Replacing residues in a minibinder against a bacterial DUF1330 protein

The target is a bacterial DUF1330 domain-containing protein, with this sequence: MSKYYSVVEVTPSSTDWIPDYIEQVTKLVAKHGGQYLARTGSFDQMEGDREKAALCVIIEWPSKAAALGLMEDSDYAPHFKARSEGAMNHHMFVEAKDDFI

The starting binder is a 67-residue minibinder: GEPPSAAYAKFYALFLEARRKGKSKESMREALKFLEKVQKEAEKAGNPESRRVFQALLRLFFQFFLN

The predicted pose of the binder on its target:
């Protein structure tokens, strides 16, 4: 079973949801076995045309099932909604493998 | 509006207070309330410089309050 990564770029358009989101989602990520490798405004956009985001998040998951477990957790749903409505997001899951080796 | 150096100084004052008292939801909300004011001023001004100041402060917010 291979590790999976969440890679998220977030640019808030509203701010009221952020403190509760950080507190609760940090706990929910841990509940599902995730580990923050990055959660920071300190990153560089080295190429590409889109506007640089305000925050970059990288979470390591022990499996795809664990990552999906967060997305499917009913305690996460209101936080996912708040971020979706209150920010522009680029969000993907990436398997921890190199298809070229 | 407020010059860029004053906006940065106000933000760093909020950061130092949060560091002294420990990071909390309350101190985070105070910093975000200041950032919302800067955002509204940037939108009203409508120029690229005001927008860049807001975006820079927002990135510093995440840098300071998430670490």
């Amino acid at each position: 079973m291979s590790k999976y990564y969440s890679v998220v770029e977030v640019t808030p358009s509203s701010t009221d949801w952020i403190p509760d989101y950080i507190e609760q989602v940090t706990k929910l990520v841990a509940k599902h076995g995730g580990q923050y490798l990055a959660r920071t405004g300190s990153f560089d956009q080295m190429e590409g045309d889109r506007e640089k985001a305000a925050l970059c998040v990288i979470i390591e998951w022990p499996s795809k099932a664990a990552a999906l477990g967060l997305m499917e957790d009913s305690d996460y749903a209101p936080h996912f909604k708040a971020r979706s409505e209150g920010a522009m997001n680029h969000h993907m899951f990436v398997e921890a493998k190199d298809d070229f080796i | 509006g407020e010059p860029p150096s004053a906006a940065y100084a106000k933000f760093y004052a909020l950061f130092l207070e949060a560091r002294r008292k420990g990071k909390s939801k309350e101190s985070m909300r105070e910093a975000l309330k200041f950032l919302e004011k800067v955002q509204k001023e940037a939108e009203k001004a409508g120029n690229p410089e005001s927008r860049r100041v807001f975006q820079a402060l927002l990135r510093l917010f995440f840098q300071f309050f998430l670490n």

The site on the target spans a helix (I18, P19, D20, I22, E23), strand residues (T11, P12, R39, T40, A54, L55) and neighbouring loops (S13, T15, G41, S42, E51, K52, A53). The binder's second helix lies against the target helix, while its third reaches across the strands and loops. All structures and binding changes here are computed predictions, not experimental observations. Each trial alters the best design so far, called the parent, and is compared with it.

Trial 1. Binder Q55, in the third helix, only grazes target T11. If Q to I at position 55 is made, would you predict a stronger or weaker binder?

Result: Much stronger, by prediction, and this becomes the parent. I55 packs against target T11, E51 and A54, although binder M28 loses contact with target I22. A branched hydrophobic side chain probably fills space that the flexible, polar glutamine leaves loosely occupied.

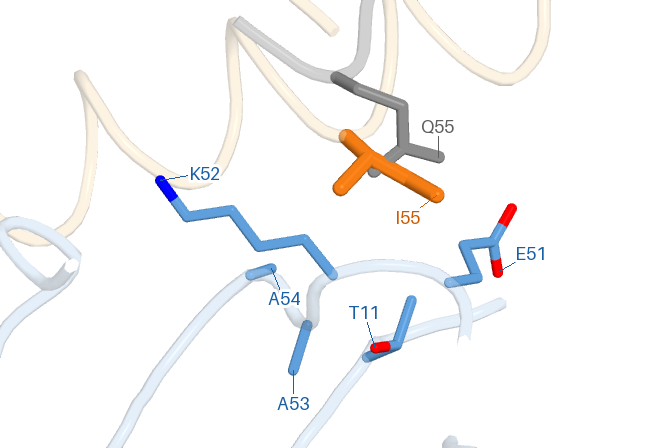
Q to I at position 55 near target T11, E51 and A54, with the old side chain gray, the new one orange and target residues blue. Here and below, any dashes link polar atoms that lie close in one sampled model; the text counts only contacts that most of the models share.

Trial 2. Binder K25 forms salt bridges with target D20 and E23, R59 hydrogen-bonds to the backbone of target K52 and A53, and F62 rests on target P12, I18, A54 and L55. Should K to D at position 25, R to M at 59 and F to V at 62 go into affinity maturation?

Result: No; they are predicted to undermine binding severely, and the complex cannot be modelled reliably. Aspartate would face two acids, methionine cannot supply arginine's hydrogen bonds, and valine covers less surface than phenylalanine. Any of these could be responsible.

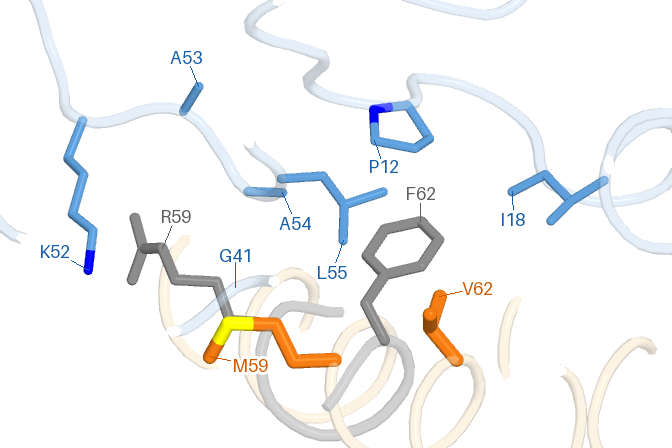
R to M at position 59 and F to V at 62, with target P12, I18, K52, A53, A54 and L55.

Trial 3. Binder L32 lies on target T15, I18 and P19, E36 hydrogen-bonds to target T15, and I55 meets target T11, E51 and A54. Would L to D at position 32, E to D at 36 and I to L at 55 help or hurt the interaction?

Result: Hurt, greatly, according to the prediction, which finds no dependable binding arrangement. Putting a charge on the greasy I18 and P19 surface is a plausible cause, but shortening residue 36 or moving the branch of residue 55 may also matter.

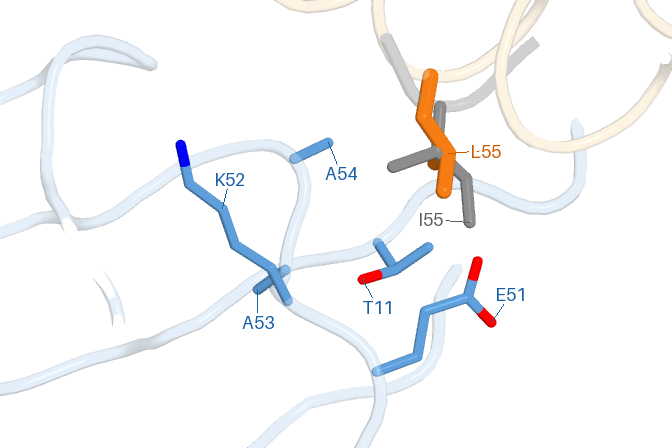
I to L at position 55, beside target T11, E51 and A54.

Trial 4. Binder K25 touches target P19 and pairs with D20 and E23, I55 contacts target T11, E51 and A54, and L66 contacts target I22 and R39. Do K to R at position 25, I to V at 55 and L to F at 66 make a stronger or weaker binder?

Result: Far weaker in the model. R25 keeps only the E23 salt bridge, V55 no longer reaches E51, and binder F62 loses target I18. F66 retains leucine's partners. These conservative changes seem to loosen the fit collectively, and their shares cannot be separated.

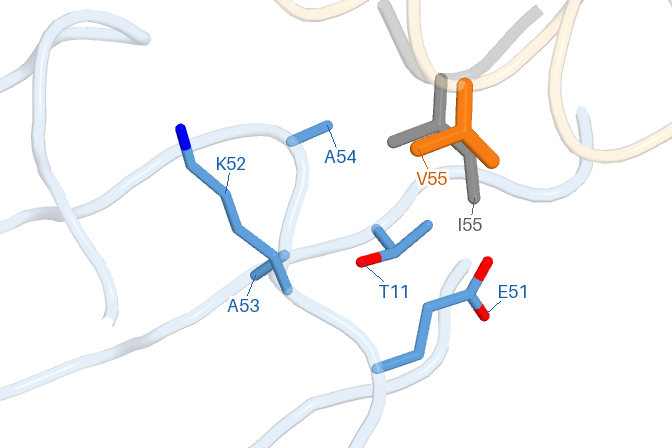
I to V at position 55, with target T11, E51 and A54.

Trial 5. Binder R29 touches target P19 and forms a salt bridge with D20, R51 pairs with target E51, and F54 brushes target P12 and T15. Should R to E at position 29, R to Y at 51 and F to Y at 54 be taken forward?

Result: No; modelled binding falls sharply. Y54 gains a hydrogen bond to the P12 backbone, but both salt bridges disappear. E29 hardly meets P19, Y51 only skims target T11, and binder I55 loses E51. Losing two grips on target E51 may outweigh the new bond.

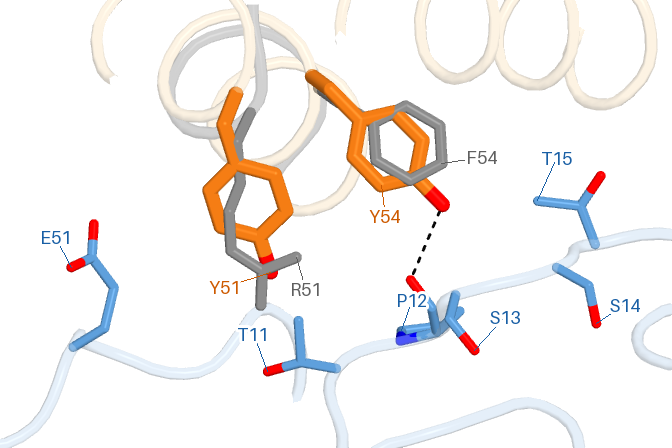
F to Y at position 54 and R to Y at 51, with target T11, P12, T15 and E51.

Trial 6. Binder K25 pairs with target D20 and E23, E36 bonds to target T15, and I55 sits against target T11, E51 and A54. Would K to R at position 25, E to A at 36 and I to Q at 55 help or hurt?

Result: They are predicted to hurt badly, leaving the binder's placement uncertain. Restoring glutamine reverses the large gain of trial 1 and probably explains much of this. Alanine also gives up the side-chain hydrogen bonds to T15.

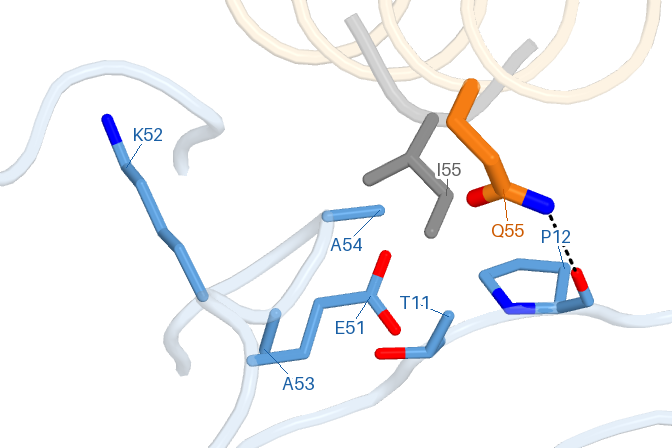
I to Q at position 55, near target T11, P12, E51 and A54.

Trial 7. Binder L32 covers target T15, I18 and P19, E36 bonds to target T15, and L66 leans on target I22 and R39. With L to I at position 32, E to A at 36 and L to F at 66, is the binder stronger or weaker?

Result: The prediction is much weaker, with no trustworthy structure for the complex. Positions 32 and 66 stay hydrophobic, so their shape may matter, or the cost may lie in the missing T15 bonds.

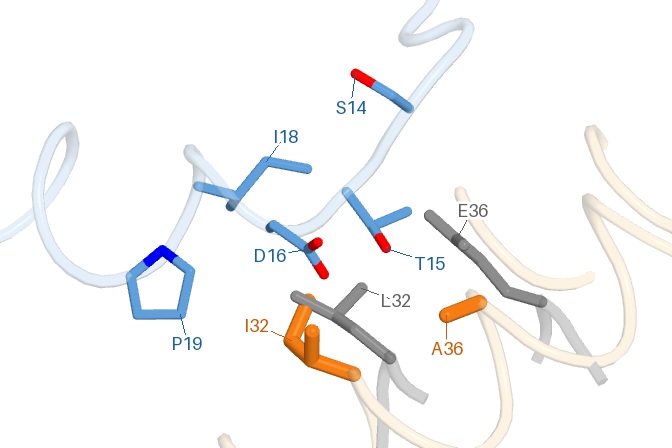
L to I at position 32 and E to A at 36, with target T15, D16, I18 and P19.

Trial 8. Binder R29 contacts target P19 and D20, R59 bonds to the backbone of target K52 and A53, and F62 covers target P12, I18, A54 and L55. Do R to M at position 29, R to L at 59 and F to H at 62 belong in affinity maturation?

Result: No; expected binding drops steeply, and the model settles on no clear docking. Leucine cannot donate side-chain hydrogen bonds, and histidine brings a smaller, polar ring to a nonpolar patch. Both are suspects, though neither is tested alone.

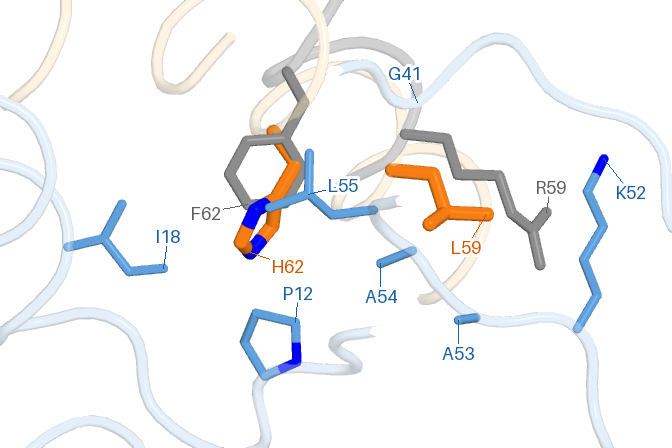
R to L at position 59 and F to H at 62, laid onto the parent's pose near target P12, I18, K52, A53, A54 and L55.

Trial 9. Binder E2 has no lasting target contact, K25 meets target P19, D20 and E23, and F54 lightly touches target P12 and T15. Would E to M at position 2, K to R at 25 and F to Y at 54 help or hurt?

Result: Help, in the model, and this is the new parent. Y54 hydrogen-bonds to the P12 backbone, R25 packs against P19 and D20 while pairing with E23, and M2 stays clear of the target. Binder M28 regains target I22, and binder R51 now also packs against target E51. The tyrosine hydroxyl may contribute, but no replacement is isolated. R25 and Y54 both appear in earlier losses, so their companions there were probably the problem.

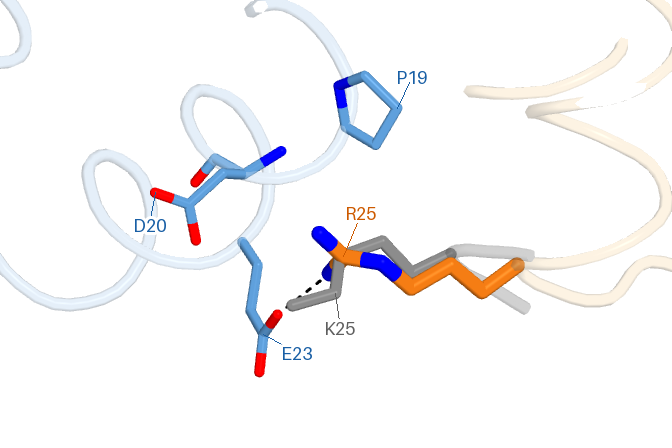
K to R at position 25, with target P19, D20 and E23.

Trial 10. Binder F62 sits on target P12, I18, A54 and L55. If F to K at position 62 is made alone, would you expect a stronger or weaker binder?

Result: Far weaker by computation, with no credible bound arrangement. Lysine removes the broad ring and offers a charge to four nonpolar residues. This suggests that F62 is an anchor, consistent with trials 2 and 8.

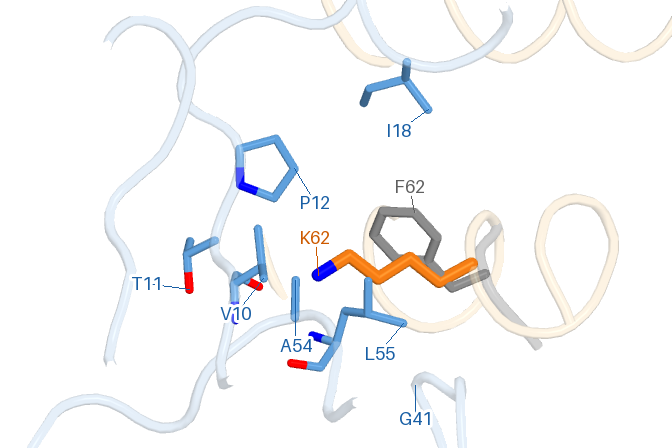
F to K at position 62, laid onto the parent's pose near target P12, I18, A54 and L55.

Trial 11. Binder S27, in the second helix, makes no persistent contact with the target. Should S to T at position 27 go into affinity maturation?

Result: Optional; predicted binding is about the same, and the parent stays. T27 also remains off the interface, so its extra methyl group presumably has nothing on the target to engage.

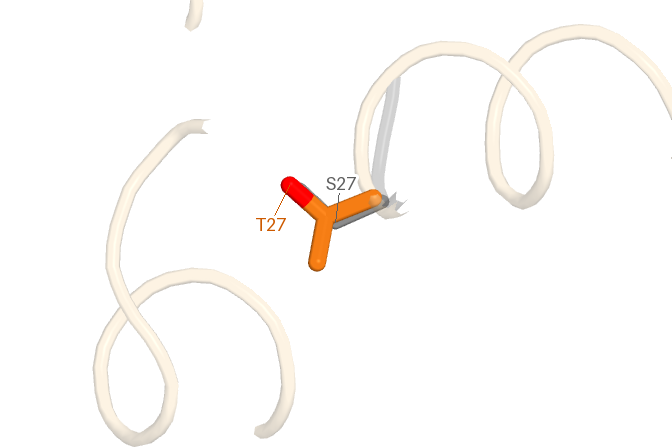
S to T at position 27, with no target residue near enough to draw.

Trial 12. Binder K10, in the first helix, has no regular partner on the target. Would K to R at position 10 help or hurt?

Result: Neither, really, as modelled, and it is not kept. R10 preserves the charge and likewise finds no partner, which probably explains the indifference.

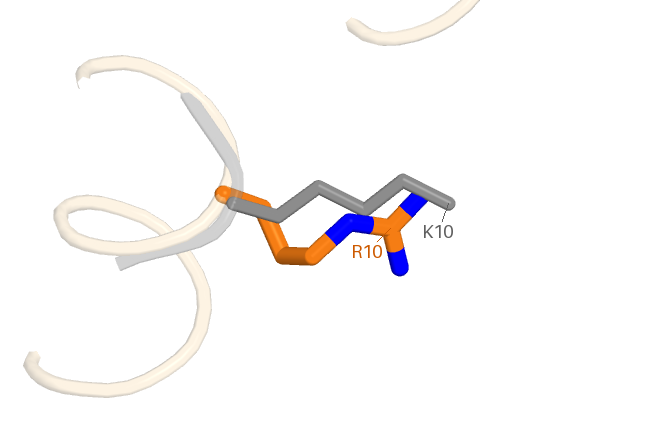
K to R at position 10, with no target residue within drawing range.

Trial 13. Binder R25 contacts target P19, D20 and E23, E36 now only brushes target T15, and I55 meets target T11, E51 and A54. Do R to S at position 25, E to V at 36 and I to L at 55 give a stronger or weaker binder?

Result: Much weaker, the model predicts. S25 loses steady contact, V36 merely skims T15 and target D16, L55 retains only E51, and binder M28 loses target I22. Serine is probably too short to replace the salt bridge, and leucine seems to fit less well than isoleucine despite their equal size.

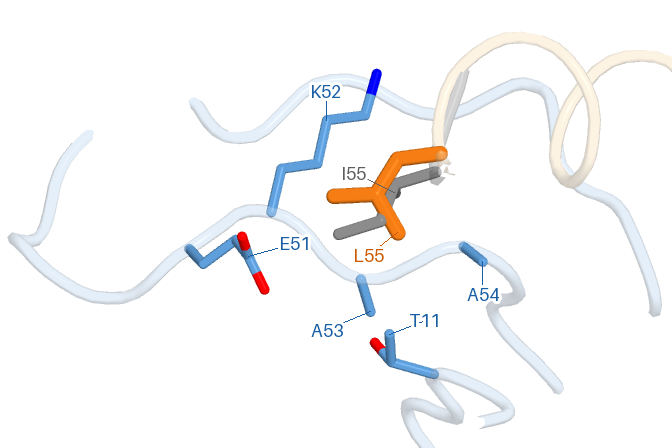
I to L at position 55, shown with target T11, E51 and A54.

Trial 14. Binder R29 now touches only target P19, while F11 in the first helix and the terminal N67 have no stable target contacts. Should F to L at position 11, R to E at 29 and N to Q at 67 be taken forward?

Result: Yes; they are predicted to boost binding, and the variant becomes the parent. E29 still packs against P19, and L11 and Q67 remain off the interface. The contacts do not explain the gain. Position 29 apparently needs no positive charge, which shifts suspicion in trial 5 toward position 51.

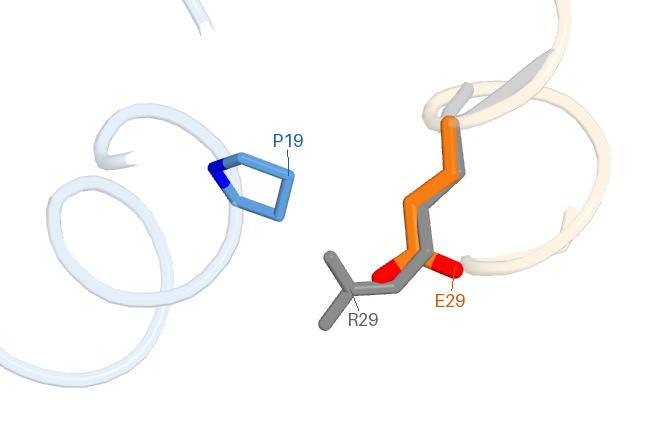
R to E at position 29, next to target P19.

Trial 15. Binder R51 packs against target E51 and forms a salt bridge with it. Would R to Y at position 51, on its own, help or hurt?

Result: Hurt, and heavily, in the prediction; the binder can no longer be placed with confidence. Neutral tyrosine cannot form the salt bridge, so this charge pair probably helps fix the third helix on the target.

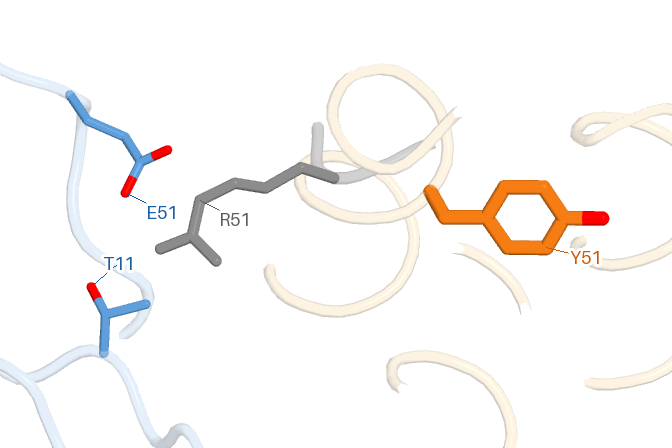
R to Y at position 51, laid onto the parent's pose with target T11 and E51.

Trial 16. Binder E29 rests on target P19, and R51 pairs with target E51. Binder R59 lies against target G41, K52 and A54 and bonds to the backbone of K52 and A53. Do E to D at position 29, R to M at 51 and R to P at 59 make a stronger or weaker binder?

Result: Far weaker, as computed. D29 scarcely reaches P19, M51 has no steady partner, and P59 keeps only A54. Binder Q39 gains a hydrogen bond to the target S13 backbone, but binder R25 loses its salt bridge with target D20, Y54 its bond to target P12, and I55 its contact with target T11. Removing both arginines is probably costly, and proline may also distort the helix.

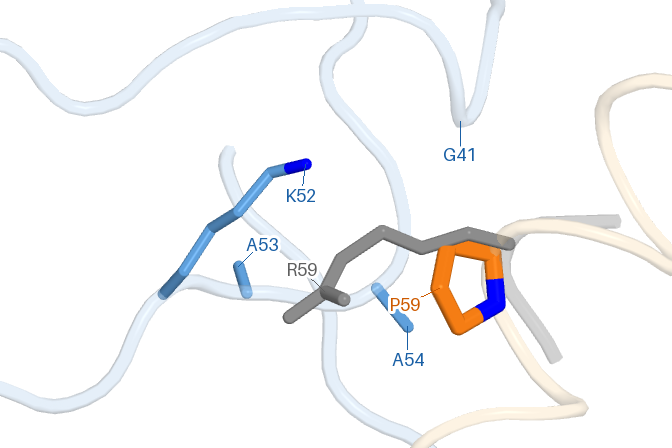
R to P at position 59, with target G41, K52, A53 and A54.

The best design overall comes from trial 14 and carries the replacements of trials 1, 9 and 14. It has a confidently modelled interface and is predicted to bind far better than the starting design. Its sequence is: GMPPSAAYAKLYALFLEARRKGKSRESMEEALKFLEKVQKEAEKAGNPESRRVYIALLRLFFQFFLQ

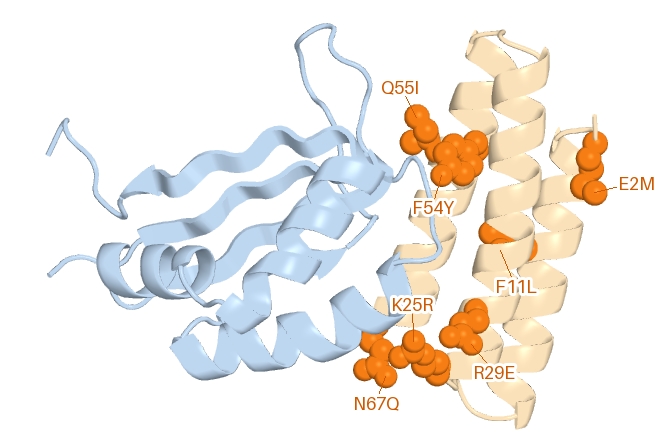
The final complex, with the target pale blue, the binder pale orange and side chains that differ from the start as orange spheres.

Against this target, the predictions favor close hydrophobic packing bordered by specific polar contacts. Single replacements give the clearest evidence, all in the binder's third helix: isoleucine at 55 against target T11, E51 and A54, phenylalanine at 62 over target P12, I18, A54 and L55, and arginine at 51 paired with target E51.

With less certainty, since these change only in groups, they favor a long basic residue at binder position 25 facing target D20 and E23, and leucines at 32 and 66 against the target helix. They also favor tyrosine at 54 and arginine at 59, both bonding to target backbone, the latter despite the like charge of target K52. Position 29 accepts arginine or glutamate against target P19, and conservative changes at 10 and 27 matter little.

The predictions argue against charge on the hydrophobic patches, smaller or polar residues at 62, and loss of the arginine at 51. Even leucine and valine at 55 appear only in variants predicted to be much weaker, so similar chemistry should not be assumed to give the same fit.